# Reading a Minibinder Interface on a DUF7344 Domain

The target is a DUF7344 domain-containing protein from the archaeon Haladaptatus salinisoli, and the sequence here may be one domain of it. The binder is a 63-residue minibinder. Every structure and every outcome below is computed; nothing has been measured in a laboratory.

Target sequence: MTSRERPETPAVDDLSIPTQSLDAILDLLSNEYRRHILYHFHGQPQAVATVDELVTHLRTQFDIQVAGDTDRLRIQLLHTHLPRLEKHGILEYDERSETVHYRDKREIERVVAIVKFAEIQRENTICLF

Starting binder sequence: PINPPLIEIIVRVAKRRVRIIRRRIRRRRRRDDDDDDEEEEEEEQRLKLLEILIEVFEPLLAS

The site on the target is mostly helical. Its greasy side chains include L15, L22, L26, I114, V115, F117 and A118, and charged ones such as D27, R84 and R122 lie among them. Two binder helices cover it. From the loop before helix 1, the binder's I2 touches F117; along helix 1, L6, I7, I10 and V13 meet I17, L22, R110 and I114. On helix 2, L49, I52, L53, V56 and F57 lie against the target's L29, V115, A118 and their neighbors, while E42, R46 and E55 pair with R84, D27 and R122.

The starting binder is the first working design. Each step is compared with the working design of that moment.

## Step 1: I10Y

Problem: I10 sits mid-interface on helix 1. What happens when this aliphatic side chain becomes a larger aromatic one with a hydroxyl?

Solution: With I10Y, predicted binding is weaker, so the working design stays unchanged. I10 rests on the target's L22 and I114. Y10 keeps both and adds V111, but elsewhere L6 loses I17 and I7 loses I114. Perhaps the bulkier ring disturbs its neighbors' fit.

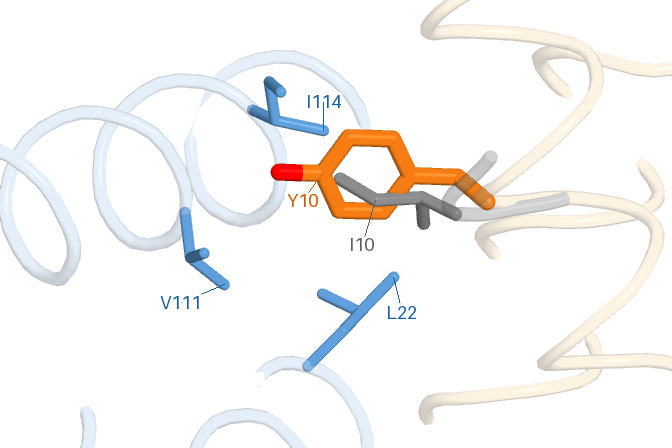
Close-up of I10Y with the target's L22, V111 and I114; the old side chain is gray, the new one orange and the target's residues blue. Here and below, any dashes link polar atoms that lie close in one sampled model; a bond that most other predictions lack is treated as absent in the text.

## Step 2: Q45E and V56N

Problem: Both mutations fall on helix 2. Q45E adds a negative charge, and V56N swaps a greasy side chain for a polar one. Does the pair help?

Solution: The pair Q45E and V56N underperforms in silico and is not kept. Q45 lightly touches the target's S30, N31 and E32; E45 instead brings its negative charge near E32, which should repel it. N56 holds A118 but loses Q121. The salt bridges from E42 to R84 and from E55 to R122 also disappear. The two mutations cannot be judged separately.

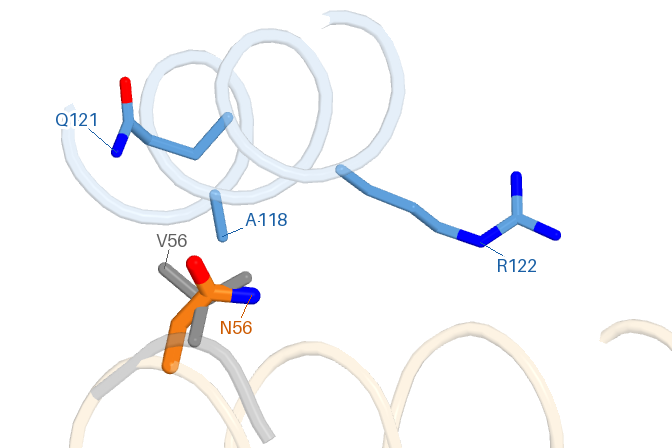
Close-up of V56N with the target's A118, Q121 and R122.

## Step 3: R17E and R46D

Problem: R17 is on helix 1 and R46 on helix 2. Both mutations turn a positive side chain negative. How does the site respond?

Solution: The modelled interaction gets much weaker with R17E and R46D, and the working design stands. R46 forms a salt bridge with the target's D27 and also touches S30, while R17 makes slight contact with D23. The variant's predicted pose is too uncertain to read new contacts from. A likely reason is charge: acidic side chains would face acidic D23 and D27.

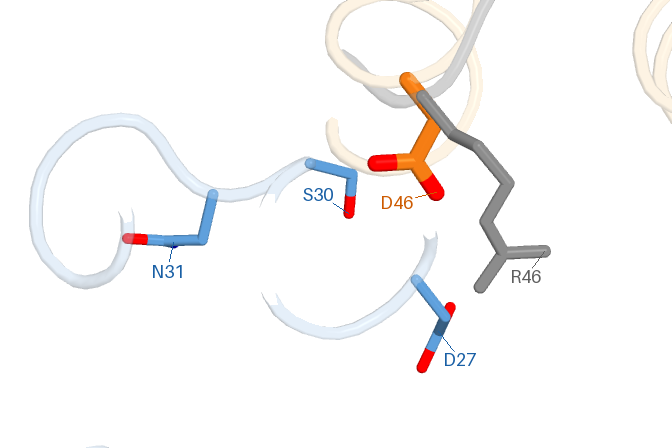
Close-up of R46D, with the variant laid onto the earlier design's pose, and the target's D27, S30 and N31.

## Step 4: Q45N

Problem: Q45N shortens a polar side chain on helix 2 without changing its character. Does the length matter?

Solution: By the score, Q45N is level with the working design, which is retained. Q45 has only light contact with the target's S30, N31 and E32, and N45 keeps just a light touch on S30. With so little contact to begin with, there is probably little to lose.

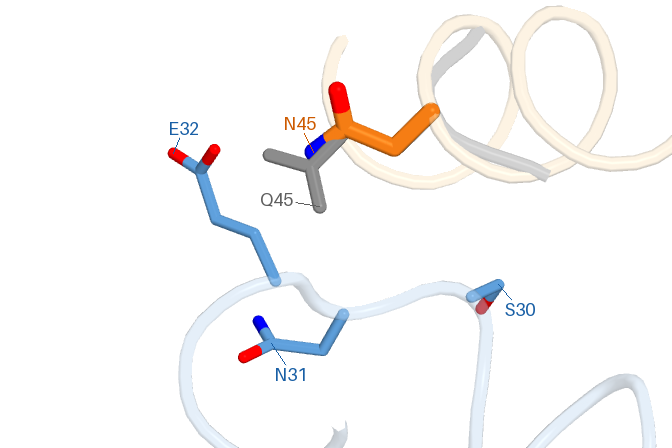
Close-up of Q45N with the target's S30, N31 and E32.

## Step 5: I2L and Q45L

Problem: I2L reshapes a greasy side chain in the loop before helix 1, and Q45L makes a polar position on helix 2 greasy. What does the combination do?

Solution: I2L with Q45L is far inferior by the score, and neither mutation is carried forward. L2 keeps the target's F117 and gains I114, yet L45 has no steady contact, L49 loses R35 and the whole pose shifts. The local gain at position 2 doesn't explain the large drop, and the pair leaves the cause unassigned.

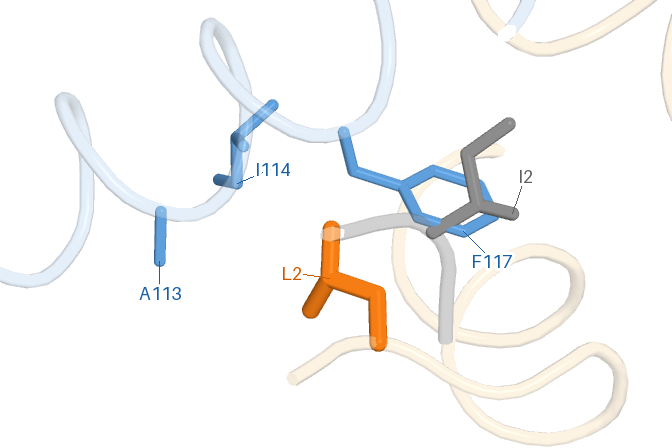
Close-up of I2L, with the old binder laid onto the new pose, and the target's A113, I114 and F117.

## Step 6: V13I

Problem: V13I lengthens a greasy side chain on helix 1. Is there something to gain from the extra reach?

Solution: V13I leaves predicted binding essentially unchanged, so V13 remains. V13 touches the target's L22; I13 touches T19, L22 and L26. Other gains appear too, including L6 on L22 and I10 on L26. Why these added contacts bring no predicted benefit isn't clear from the model.

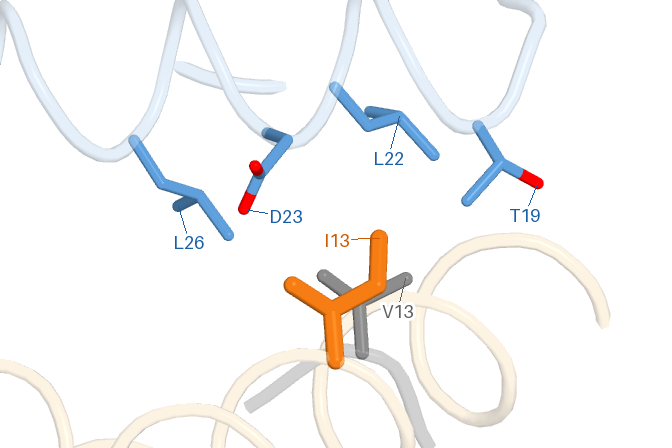
Close-up of V13I with the target's T19, L22, D23 and L26.

## Step 7: I52M

Problem: I52M replaces a branched side chain on helix 2 with a longer, more flexible one. Which does the site favor?

Solution: I52M outperforms the working design in silico and becomes part of it. I52 lies against the target's A118 and R122. M52 keeps both and adds E119, so the longer side chain may simply cover more of the surface.

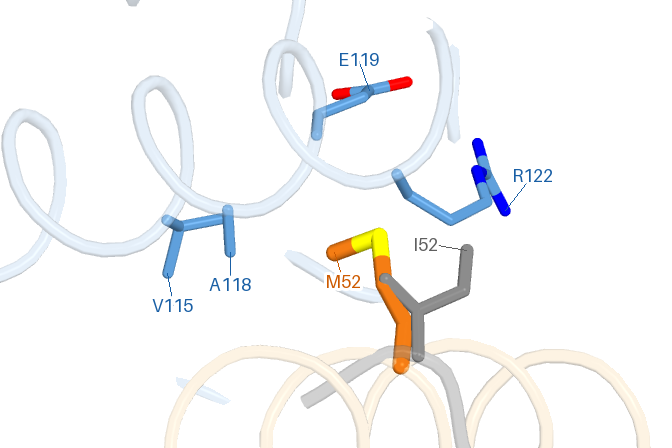
Close-up of I52M with the target's V115, A118, E119 and R122.

## Step 8: I2L and P5V

Problem: The working design now carries M52. I2L changes the loop, and P5V replaces a proline near the start of helix 1. Does this pair improve on it?

Solution: Predicted binding is stronger with I2L and P5V, and both join the working design. I2 meets only the target's F117, whereas L2 meets A113, I114 and F117. P5 rests on V12; V5 touches V12 and L15 only lightly. The fuller greasy contact of L2 is a plausible reason, but P5V is never tested alone, so the credit stays shared.

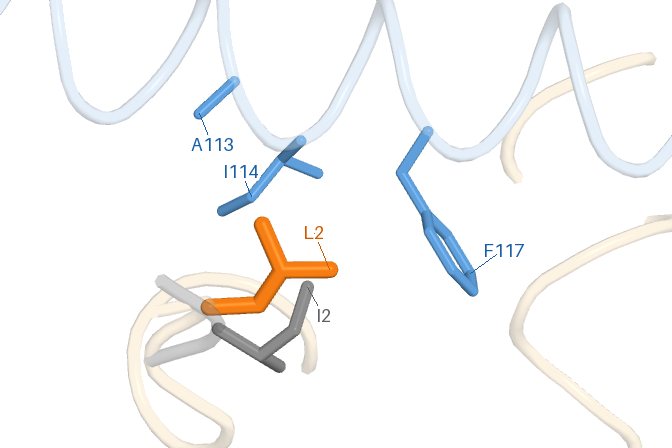
Close-up of I2L with the target's A113, I114 and F117.

## Step 9: I9Q and R46H

Problem: The working design now has L2, V5 and M52. I9Q makes a helix 1 position polar, and R46H exchanges one basic side chain on helix 2 for a smaller one. What is the net effect?

Solution: I9Q and R46H together make no real difference by the score, and the working design is kept. Q9 gains a hydrogen bond to the backbone of the target's I17 and sits more fully on L22. H46 gives up R46's salt bridge with D27 but hydrogen-bonds to it and still touches S30. Retaining a polar link to D27 may limit the cost.

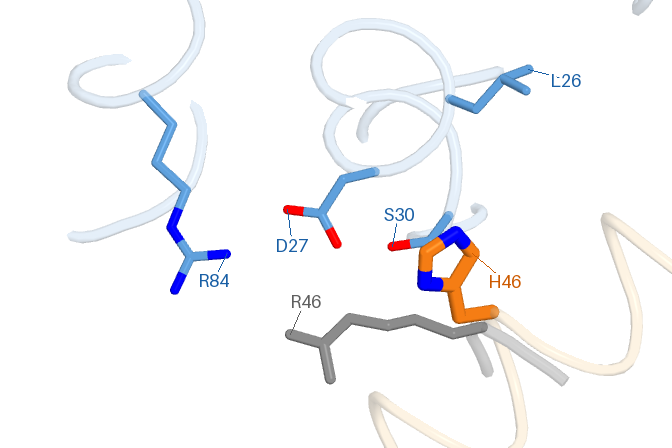
Close-up of R46H with the target's L26, D27, S30 and R84.

## Step 10: N3S

Problem: N3S puts a smaller polar side chain in the loop before helix 1. Does the site notice?

Solution: N3S performs about as well as N3 in silico, and N3 stays. N3 grazes the target's L15 and I114; S3 forms a hydrogen bond to D14 instead. One modest contact seems to stand in for another.

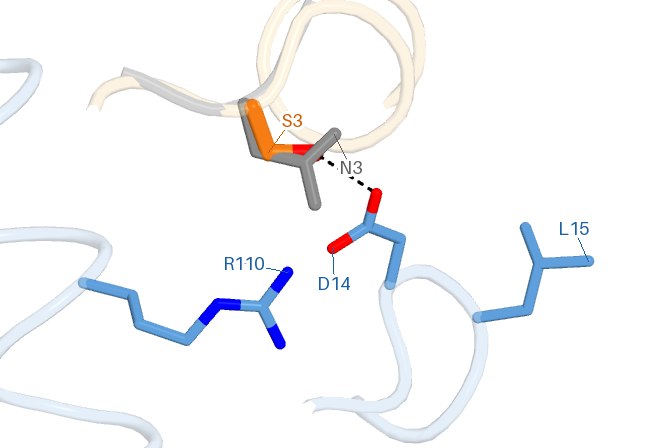
Close-up of N3S with the target's D14, L15 and R110.

## Step 11: I7M and I9Q

Problem: Both mutations lie on helix 1. I7M substitutes a flexible greasy side chain, and I9Q appears again. How does the pair fare?

Solution: The modelled interaction gets weaker with I7M and I9Q, so neither is adopted. Q9 again hydrogen-bonds to the backbone of the target's I17 and rests on L22, but M7 has only slight contact with I114, where I7 fits closely. That lost greasy contact may account for the result, though I7M is not tested alone.

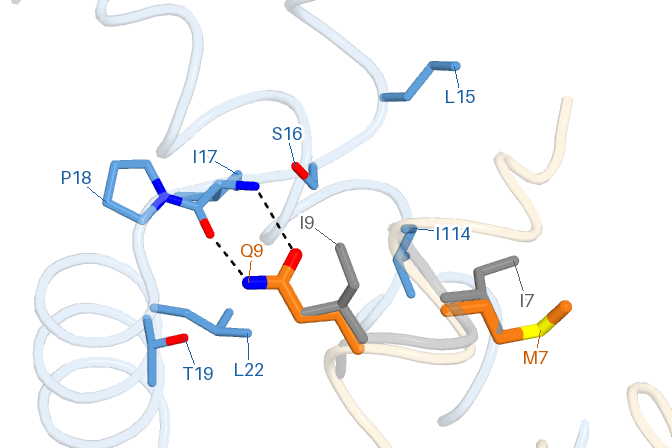
Close-up of I9Q and I7M with the target's L15, S16, I17, P18, T19, L22 and I114.

## Step 12: I25L and Q45G

Problem: I25L is a subtle change on helix 1, and Q45G removes a side chain from helix 2. Does either matter here?

Solution: No meaningful change in predicted binding follows from I25L and Q45G, and the working design carries on as before. Position 25 has no steady target contact with either residue. Q45 rests on the target's S30, and G45 merely grazes it. Neither position appears to carry much of the interface.

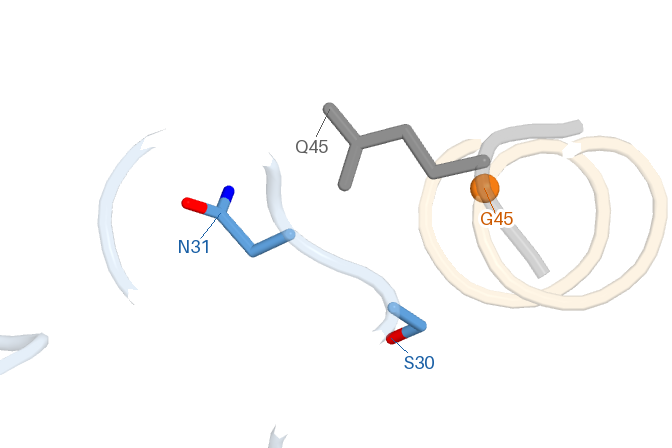
Close-up of Q45G with the target's S30 and N31.

## Step 13: F57L

Problem: F57L replaces an aromatic ring on helix 2 with a smaller aliphatic side chain. Is the ring needed?

Solution: F57L matches the working design by the score, but F57 is retained. F57 touches the target's I114, F117 and A118. L57 loses F117, while the binder's L60 picks it up. That substitution of one greasy contact for another may explain the balance.

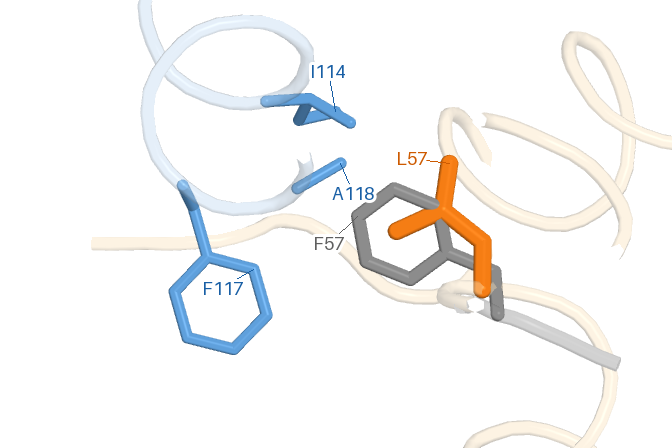
Close-up of F57L with the target's I114, F117 and A118.

## Step 14: N3S and F57L

Problem: N3S and F57L now come together, one in the loop and one on helix 2. Do they behave differently as a pair?

Solution: Together, N3S and F57L are still on a par with the working design in silico, which remains in place. L57 again gives up the target's F117 and L60 again takes it. S3 lightly touches R110 and I114, this time without the hydrogen bond to D14, suggesting that bond is not essential.

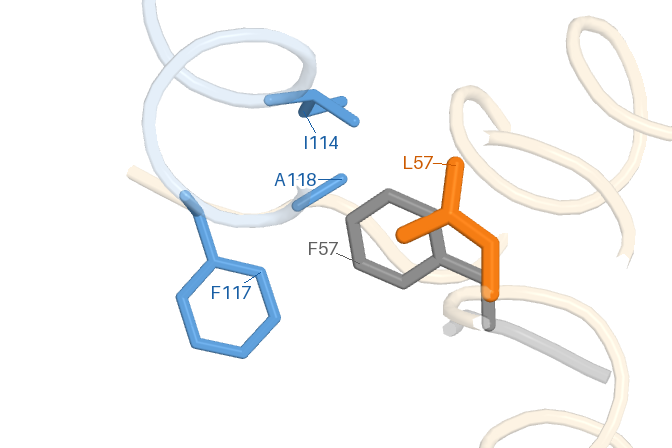
Close-up of F57L with the target's I114, F117 and A118.

## Step 15: I7L and V13P

Problem: Both mutations are on helix 1. I7L keeps the side chain greasy, and V13P introduces a proline within the helix. What follows?

Solution: I7L and V13P bring a large drop in predicted binding, and both are set aside. P13 still touches the target's L22, but L7 loses I114, L2 loses A113 and I114, and L6 loses I17. Proline fits poorly inside a helix, so a disturbed helix 1 is a reasonable inference, though I7L may contribute.

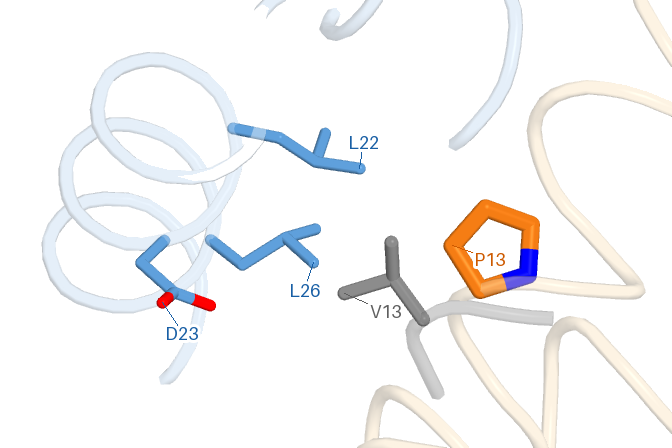
Close-up of V13P with the target's L22, D23 and L26.

## Step 16: Q45G

Problem: Q45G now stands alone on helix 2. What does the side chain at this position contribute?

Solution: Q45G scores much the same as the working design, and Q45 is left in place. Contact with the target's S30 shrinks from a firm one to a slight one, so the side chain probably adds little.

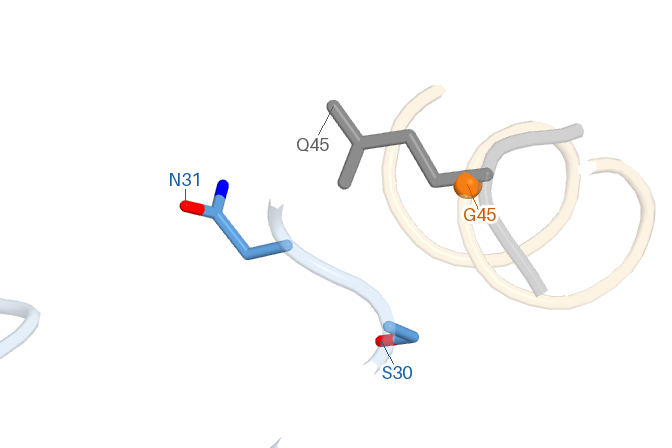
Close-up of Q45G with the target's S30 and N31.

## Step 17: Q45N and K48D

Problem: On helix 2, Q45N trims a polar side chain and K48D reverses a charge. Is the new charge useful?

Solution: Q45N and K48D leave the modelled interaction about as strong as before, and the working design stays. N45 only grazes the target's S30. K48 has no steady contact, whereas D48 forms a salt bridge with R122. The contacts don't show why this opposite-charge pairing brings no predicted gain.

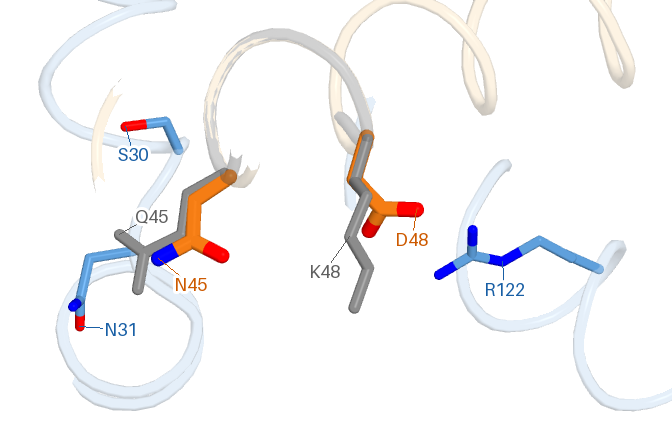
Close-up of Q45N and K48D with the target's S30, N31 and R122.

## The overall best

The best design is the one reached in step 8, carrying I2L, P5V and I52M. Its predicted binding is stronger than the starting binder's, and its modelled interface is confident.

Final binder sequence: PLNPVLIEIIVRVAKRRVRIIRRRIRRRRRRDDDDDDEEEEEEEQRLKLLEMLIEVFEPLLAS

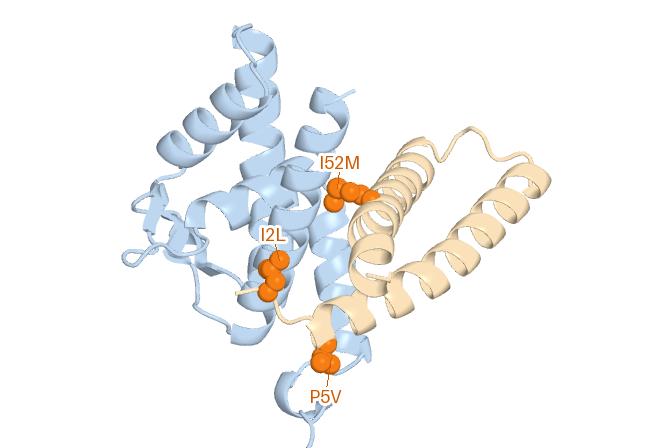
The whole final complex, with the target pale blue, the binder pale orange and the side chains that differ from the start shown as orange spheres.

## What this target wants from a binder

The predictions favor a greasy core on both binder helices. On helix 1, L6, I7, I10 and V13 cover the target's L15, I17, L22 and I114. Position 10 favors isoleucine over tyrosine. Position 7 also seems to suit isoleucine, since methionine and leucine both appear in weaker pairs. Position 13 accepts valine or isoleucine; proline is best avoided there, though it was tested only alongside I7L. In the loop, L2 makes broad greasy contact, but its record depends on its partners.

On helix 2, L49, M52, L53, V56 and F57 carry the greasy surface. Methionine is favored at position 52, and position 57 tolerates leucine. Asparagine at 56 is doubtful, having appeared only in a weaker pair.

Charge should complement the target: a basic side chain at 46 faces D27, and E42 pairs with R84. Acidic residues facing D23, D27 or E32 look risky, though each was tested in a pair. Position 45 tolerates asparagine or glycine, and position 3 accepts serine, so neither seems a promising place to seek large gains.